The target is a bacterial ABC transporter periplasmic protein.

Target sequence: MSDRLKAIPAEKRVRAYMANPELTTYGSGKYTGLMMAHAGAVNVAASTIQGFKTVAMEQVIAWNPQVIFVQDRYPSVVNEIMTSPQWQVIDAVKYHRVYLMPDYAKAWGYPMPEAMGIGELWMAKKLYPQKFTDVDMRKVADDWYQRFYRTHYQGID

Starting minibinder: MSWEELEEMYEDLIELVIKGKDKKVVEEKAKEFLKILYKELKTTNDPEDKKALKSMIKDAEAMLKVVEKIIE

Here is the predicted structure of the unmutated complex.
């Protein structure tokens, strides 16, 4: 994964926004925001927001992210973004690049820190699908869950 | 508590797990967070809020299991 991401010029990197309820987001200094950077995104909030903060809708519109990620616990935020008129001008929404994160896409490596690479791989594939056509995230997650929990992955991909 | 406050507690727990803090410290903070989450779950009426709180509970419990495995 790292080698493929290192080849991406800075100006070609996908700009991403982490959406939460009530227009809160992760800027610099938070592991959830850092996860996006490790996956090869530019976190649109990182240069202006430190920590976890509420932003104005006008700010999100000005950032115009190409991809929006929503944490697994907030599926209703996906619906709000995709149906609310004020979001329709944002590129991520226009091109249907608003993604609910699966359980394993955690900044701390769900179910454990050793699994951090799986979540970052999922995110990288969403950001750069053409660079990861050889990756089947359902198979990757299923292989990990079998090794660790002796079960199959049953969530979304 | 507000979602901002709950998310901040969640991130604080993430930091403790990643930095490999003392098992006892992580256990104490995770149990403190779980106590708050269960209290919020009992007082929350919105079904979507309940689902989000249950998801945070699941994550905090998984973090406790990570600490147990690291020590053993």
């Amino acid at each position: 994964m790292s080698d493929r991401l290192k080849a991406i010029p800075a100006e070609k990197r996908v700009r991403a926004y982490m959406a939460n309820p009530e227009l809160t987001t992760y800027g610099s200094g938070k592991y959830t925001g850092l996860m996006m950077a490790h996956a090869g995104a530019v976190n649109v909030a990182a240069s202006t927001i430190q920590g976890f903060k509420t932003v104005a809708m006008e700010q999100v519109i000005a950032w115009n992210p190409q991809v929006i990620f929503v944490q697994d616990r907030y599926p209703s935020v996906v619906n709000e973004i995709m149906t609310s008129p004020q979001w329709q001008v944002i590129d991520a929404v226009k091109y249907h690049r608003v993604y609910l994160m699966p359980d394993y896409a955690k900044a701390w490596g769900y179910p454990m820190p050793e699994a951090m690479g799986i979540g970052e791989l999922w995110m990288a594939k969403k950001l750069y699908p053409q660079k990861f056509t050889d990756v089947d995230m359902r198979k990757v997650a299923d292989d990990w869950y079998q090794r660790f929990y002796r079960t199959h992955y049953q969530g979304i991909d | 508590m507000s979602w901002e406050e709950l998310e901040e507690m969640y991130e604080d727990l993430i930091e403790l797990v990643i930095k490999g803090k003392d098992k006892k410290v992580v256990e104490e903070k995770a149990k403190e967070f779980l106590k708050i989450l269960y209290k919020e779950l009992k007082t929350t009426n919105d079904p979507e809020d309940k689902k989000a709180l249950k998801s945070m509970i699941k994550d905090a419990e998984a973090m406790l299991k990570v600490v147990e495995k690291i020590i053993e």

Every structure and binding outcome here is a computational prediction, not an assay result.

## Variant 1: E8Q, I14V, E15D

With E8Q, I14V and E15D in the binder, the predicted binding call is essentially unchanged. Q8 trades a salt bridge with target K30 for packing on target F52. V14 keeps target W108 but loses target Y31, which D15 still touches. The starting design remains the incumbent, the best so far.

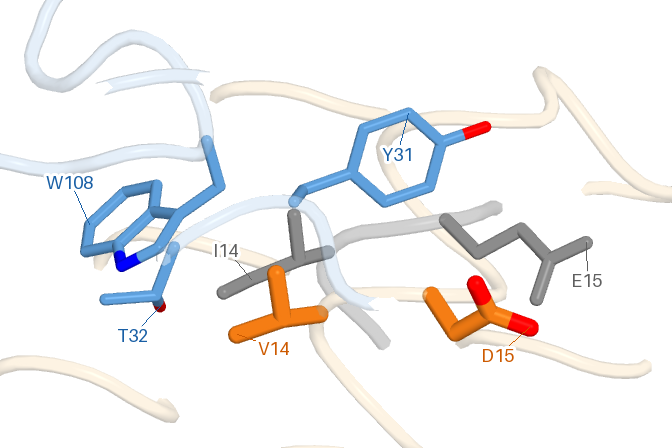
I14V and E15D near target Y31, T32 and W108, with old side chains gray, new ones orange and target residues blue. Only one of the repeated predictions is pictured each time, with dashes for its possible hydrogen bonds; the text counts only contacts that most of the models share.

## Variant 2: Y10W, D59E, M63W, K69I

Upon Y10W, D59E, M63W and K69I, the complex is predicted to form less readily, and no reliable pose emerges. Binder Y10, D59 and M63 all contact target W108 in the incumbent, so enlarging them together may crowd it. The set is dropped.

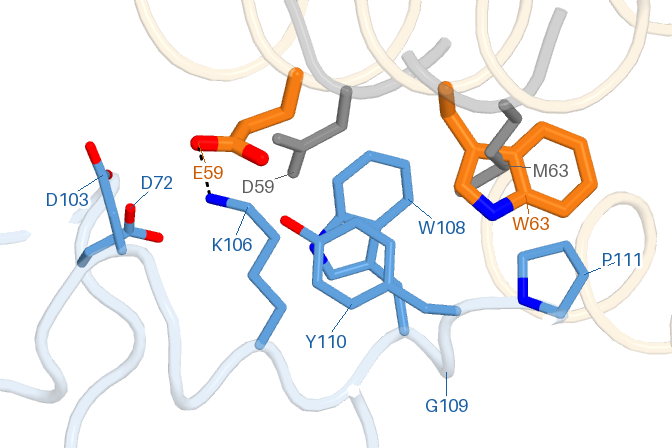
D59E and M63W beside target D72, D103, K106 and W108.

## Variant 3: S55K

The way I read the prediction, S55K is a gain for binding. Serine only packs against target R73, whereas lysine keeps that contact and reaches target D72 to form a salt bridge. The new charge pair is the likely reason, and K55 joins the incumbent.

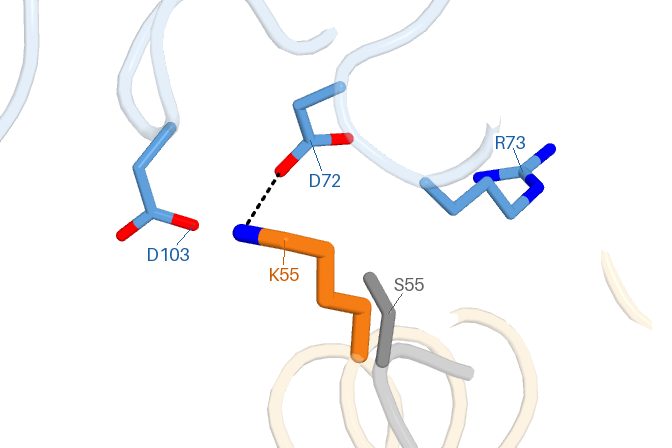
S55K with target D72, R73 and D103.

## Variant 4: E11A, M63V, V66W

For E11A, M63V and V66W, predicted binding is much weaker, with no dependable pose. Alanine cannot make E11's hydrogen bonds to target Y31 and T32. Valine shortens a side chain resting on target W108, while W66 adds bulk nearby. Any of these could contribute, and none is kept.

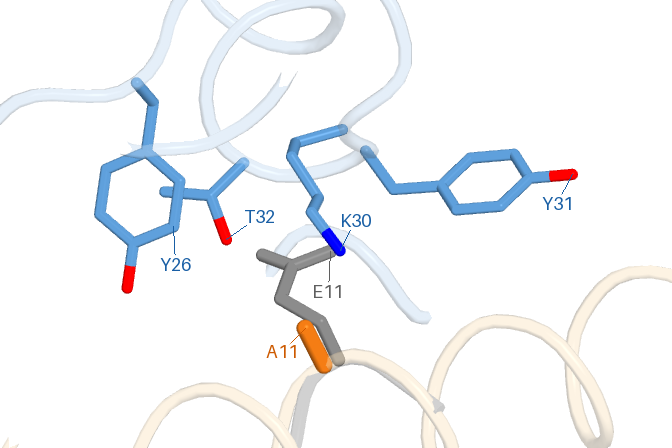
E11A overlaid on the incumbent's pose, with target Y26, K30, Y31 and T32.

## Variant 5: Y10W

Upon Y10W alone, the modelled complex forms less readily. Tyrosine packs on target R73 and hydrogen-bonds to target W108; tryptophan only packs on W108. Binder I18, D59 and A62 also lose that residue, suggesting the larger ring disturbs the fit around it. Y10 stays.

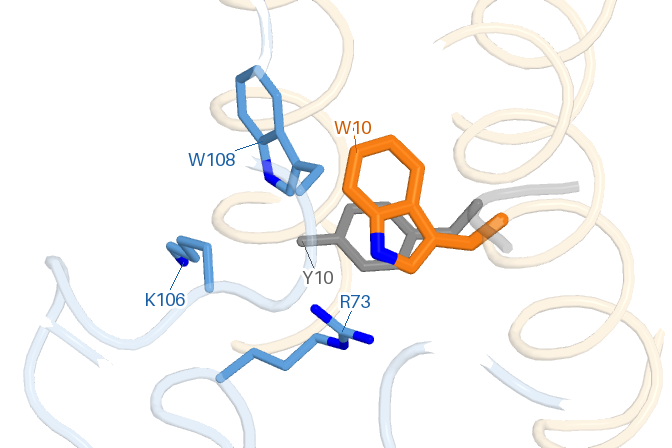
Y10W among target R73, K106 and W108.

## Variant 6: E8W, E11L, D59R

I read E8W, E11L and D59R as a large predicted loss for binding. No trustworthy pose comes out, but the chemistry suggests why. The mutations remove E8's salt bridge to target K30 and E11's hydrogen bonding, and put a positive charge where D59 pairs with target K106. The incumbent stands.

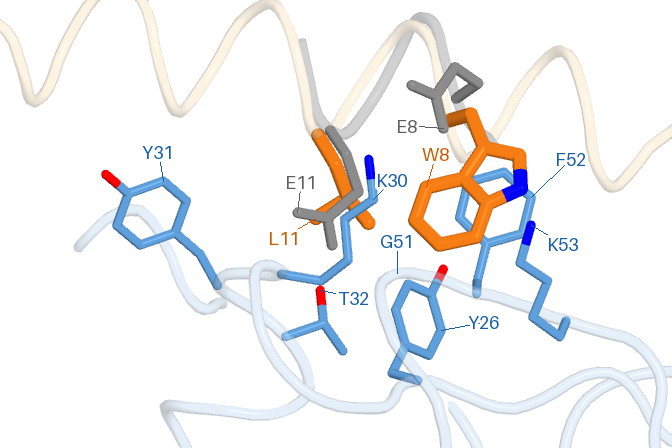
E11L and E8W overlaid on the incumbent's pose, near target Y26, K30, T32 and F52.

## Variant 7: E4K, E15K, A52V, A62L

The computed call for E4K, E15K, A52V and A62L is sharply weakened binding, without a credible pose. Two charges flip, at positions touching target F52 and Y31. Both alanines also grow, one against target R73 and Y74, the other against target W108 and Y110. The causes cannot be separated, and the set is discarded.

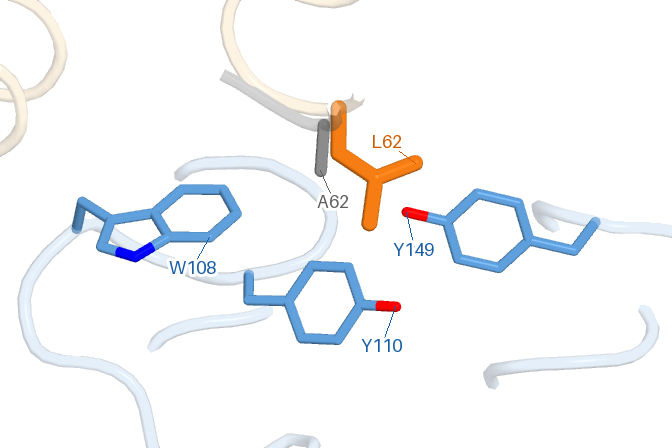
A62L overlaid on the incumbent's pose, with target W108, Y110 and Y149.

## Variant 8: E4T, E11R, I14W, K55G

Upon E4T, E11R, I14W and K55G, the complex is expected to form far less readily. The binder docks differently, with R11 pairing with target E120 and W14 lying against target Y110, P111, W144 and F148. These contacts apparently cannot replace E11's original hydrogen bonds and K55's bridge to target D72. Nothing carries forward.

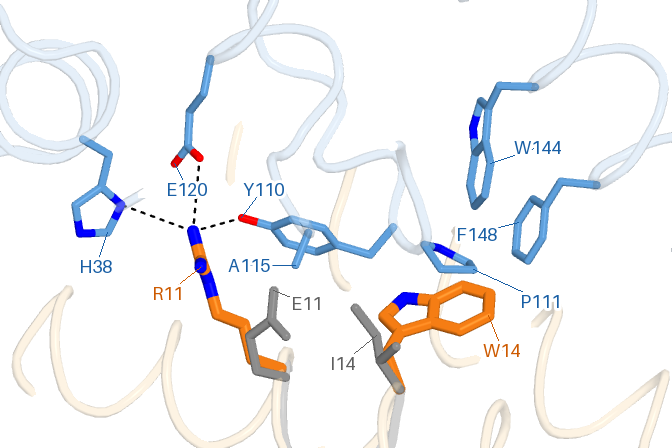
E11R and I14W near target H38, Y110, E120 and W144, with the old binder laid onto the new pose.

## Variant 9: I14V

On its own, I14V looks to me like a predicted gain. The shorter side chain on the first helix keeps target W108 and lets go of target Y31, while binder V66 and K69 lose target M112. Those changes don't explain the improvement, which was absent in variant 1, with other mutations and an earlier incumbent. V14 is adopted.

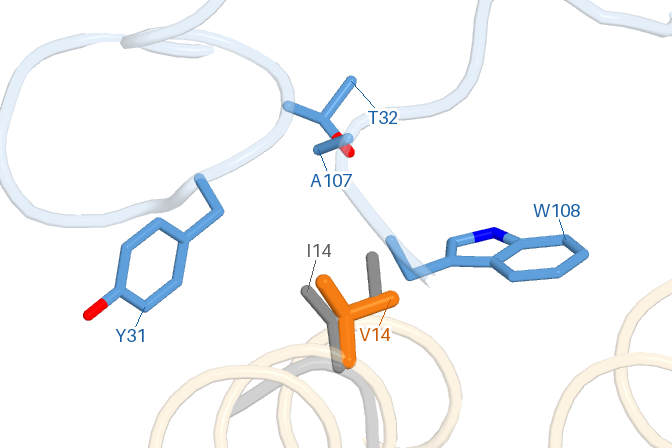
I14V with target Y31, T32, A107 and W108.

## Variant 10: Y10I, E11H, A62G

Y10I, E11H and A62G weaken predicted binding relative to the incumbent. The pose shifts, taking I10 to target P111, P113 and M116, and H11 to M116, while G62 has no lasting contact. Losing the hydrogen bonds to target W108 and T32 may be what frees the binder to move. The incumbent is retained.

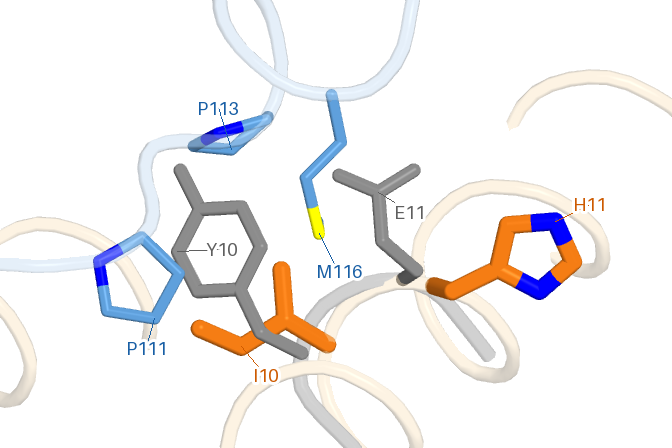
Y10I and E11H near target P111, P113 and M116, with the old binder laid onto the new pose.

## Variant 11: E7Y, Y10N, D59E

Upon E7Y, Y10N and D59E, the modelled complex forms much less readily, and its pose is unresolved. Tyrosine cannot reproduce E7's salt bridge to target R73, and asparagine may be too short to reach target W108. E59 keeps its charge but could sit differently between target R73 and K106. All are dropped.

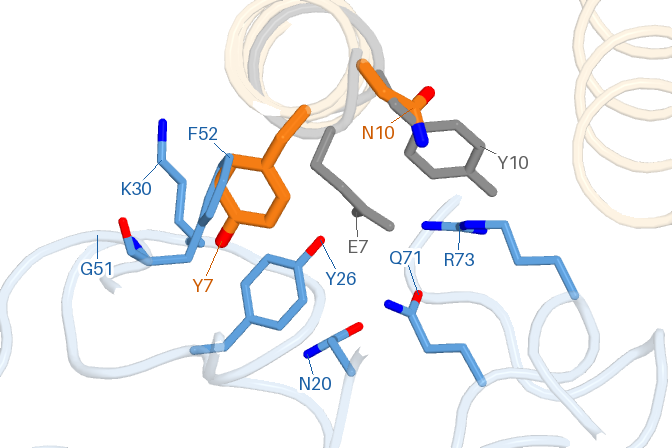
E7Y and Y10N overlaid on the incumbent's pose, near target Y26, F52 and R73.

## Variant 12: E7M, E8Q, V26A

As I see it, E7M, E8Q and V26A are a heavy predicted loss, with no convincing pose. The first two remove the acids that pair with target R73 and K30. Binder V26, on the second helix, has no steady target contact, so shrinking it might act through the binder's own packing. The incumbent holds.

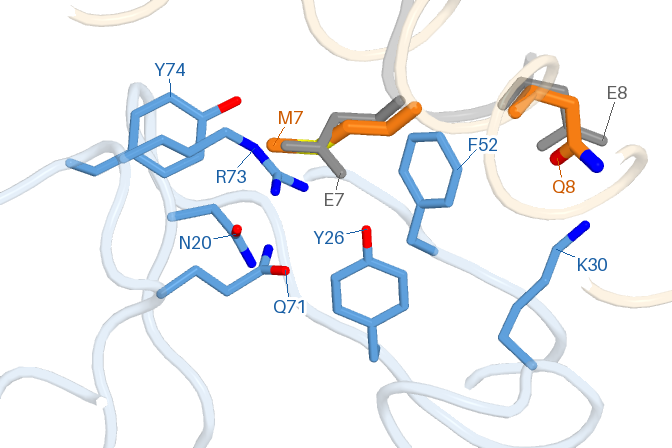
E7M and E8Q overlaid on the incumbent's pose, near target Y26, K30, R73 and Y74.

## Variant 13: W3F, E4K, E7M

For W3F, E4K and E7M, the predicted call is improved binding. F3 keeps target Y74 and adds target P21, while K4 leaves target F52 to hydrogen-bond with target T54. M7 gives up glutamate's polar contacts and packs on target P21, E22, F52 and Y74, a largely nonpolar patch that plausibly suits methionine.

Binder E11 now supplies a salt bridge to target R73, though it lets go of target K30 and T32. E4K and E7M each appeared in a much weaker variant, so context seems to matter. All three enter the incumbent together.

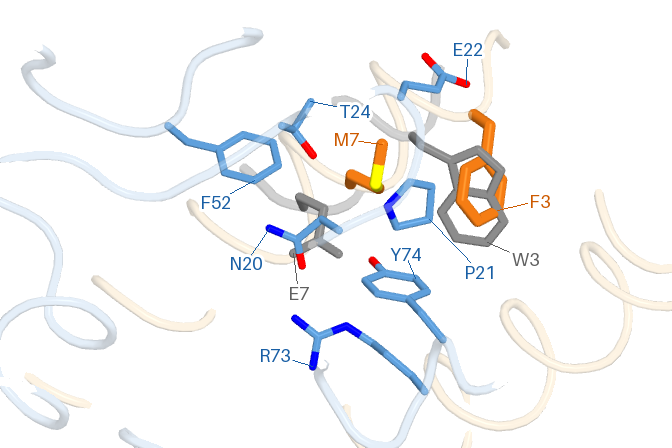
E7M and W3F with target P21, E22, F52, R73 and Y74.

## Variant 14: E15D, E48N, K51Y

Upon E15D, E48N and K51Y, the complex is predicted to form more readily. D15 keeps a salt bridge to target K30 but leaves target Y31, and N48 touches target S76 as glutamate did. On the third helix, Y51 lays a ring against target R73 and P75, where lysine made no stable contact. That added packing may help, though it is not tested alone. The set is kept.

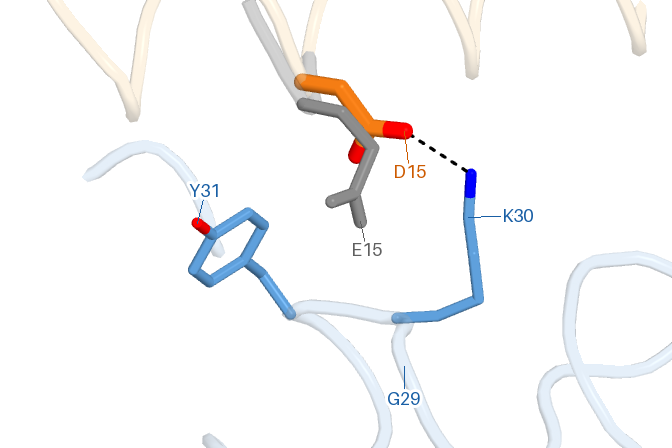
E15D beside target G29, K30 and Y31.

## Variant 15: E8Q, D15T, A62L

To my eye, E8Q, D15T and A62L are a non-event for predicted binding. Q8 only grazes target F52, T15 swaps the salt bridge with target K30 for a hydrogen bond, and L62 keeps target W108 while losing target Y110. Leucine is tolerated here, so it probably doesn't explain variant 7 by itself. The incumbent stays.

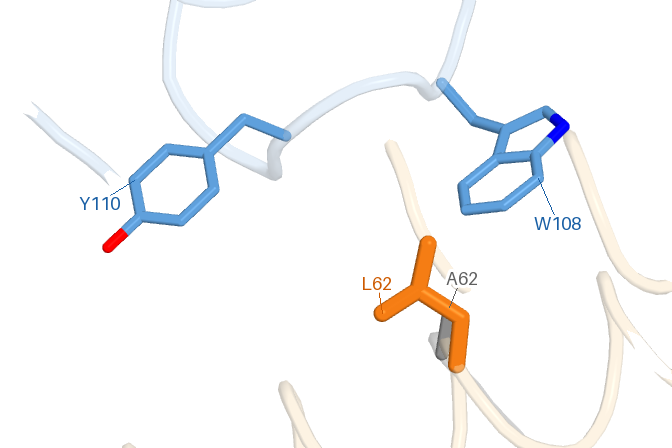
A62L with target W108 and Y110.

## Variant 16: L6V, E27R, V66F, I70A

With L6V, E27R, V66F and I70A, computed binding improves. V66 merely brushes target W108 and P111, whereas the larger phenylalanine packs on the hydrophobic side chains of target M112 and P113. The other positions have no sustained target contact before or after. F66 is the obvious candidate, but indirect effects remain possible, and all four carry forward.

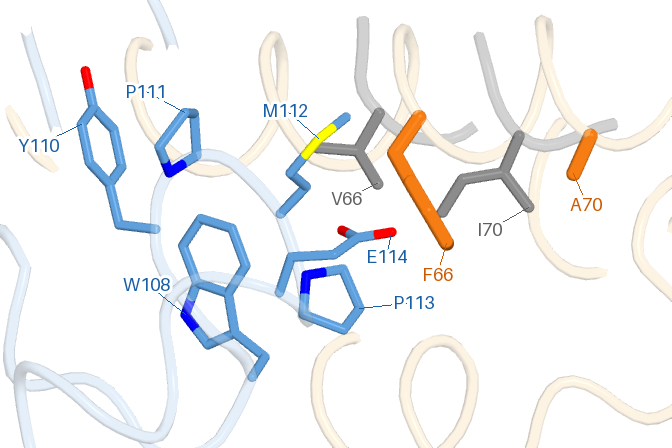
V66F and I70A near target W108, P111, M112 and P113.

## Variant 17: A62T, K65R, F66I

Upon A62T, K65R and F66I, the modelled complex forms about as readily. T62 adds target Y110 and P111 to its W108 contact, I66 keeps target P113 but loses M112, and R65, like the lysine, stays off the interface. Gains and losses may cancel, and the incumbent is unchanged.

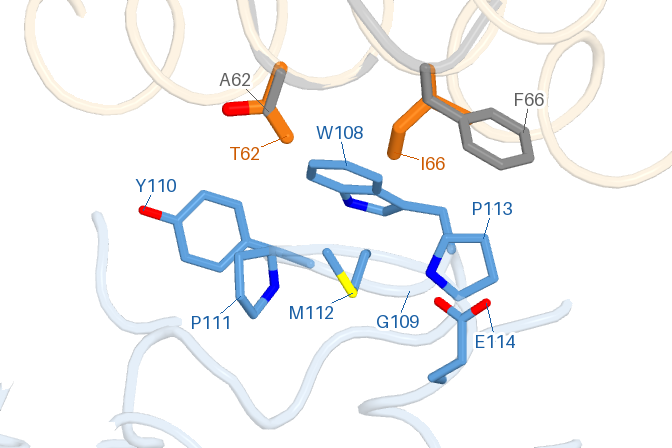
F66I and A62T with target W108, Y110, P111, M112 and P113.

## What this target wants

The best design is variant 16, which is predicted to bind far better than the start and has a confidently modelled interface.

Final sequence: MSFKEVMEMYEDLVDLVIKGKDKKVVREKAKEFLKILYKELKTTNDPNDKYALKKMIKDAEAMLKFVEKAIE

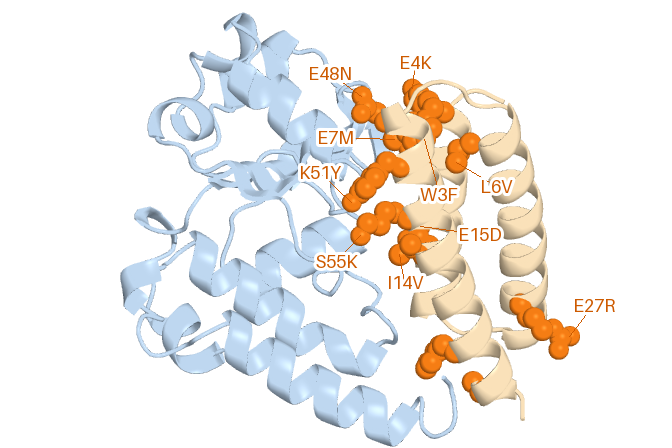
The final complex, with the target pale blue, the binder pale orange and side chains that differ from the start as orange spheres.

The predictions favor a binder whose first and third helices gather around target W108 and R73. Binder V14, I18, A62 and M63 give W108 nonpolar packing, and valine beats isoleucine at 14 in the direct comparison. Tyrosine at 10 hydrogen-bonds to both target residues, while glutamate at 11 engages target Y26 and R73.

Complementary charges are favored too: binder K55 with target D72, K58 with target D103, and D59 with target K106. Toward the edges, the preferred designs put binder F3 and M7 on the patch around target P21 and Y74, Y51 against target R73 and P75, and F66 on target M112 and P113, though these arrived in groups. Binder positions 8, 15, 62 and 66 tolerate some substitution.

The predictions argue against replacing binder Y10, E11 or D59, or shrinking or enlarging M63. Every variant doing so scores as a weaker binder in the models, although only Y10W is tested alone.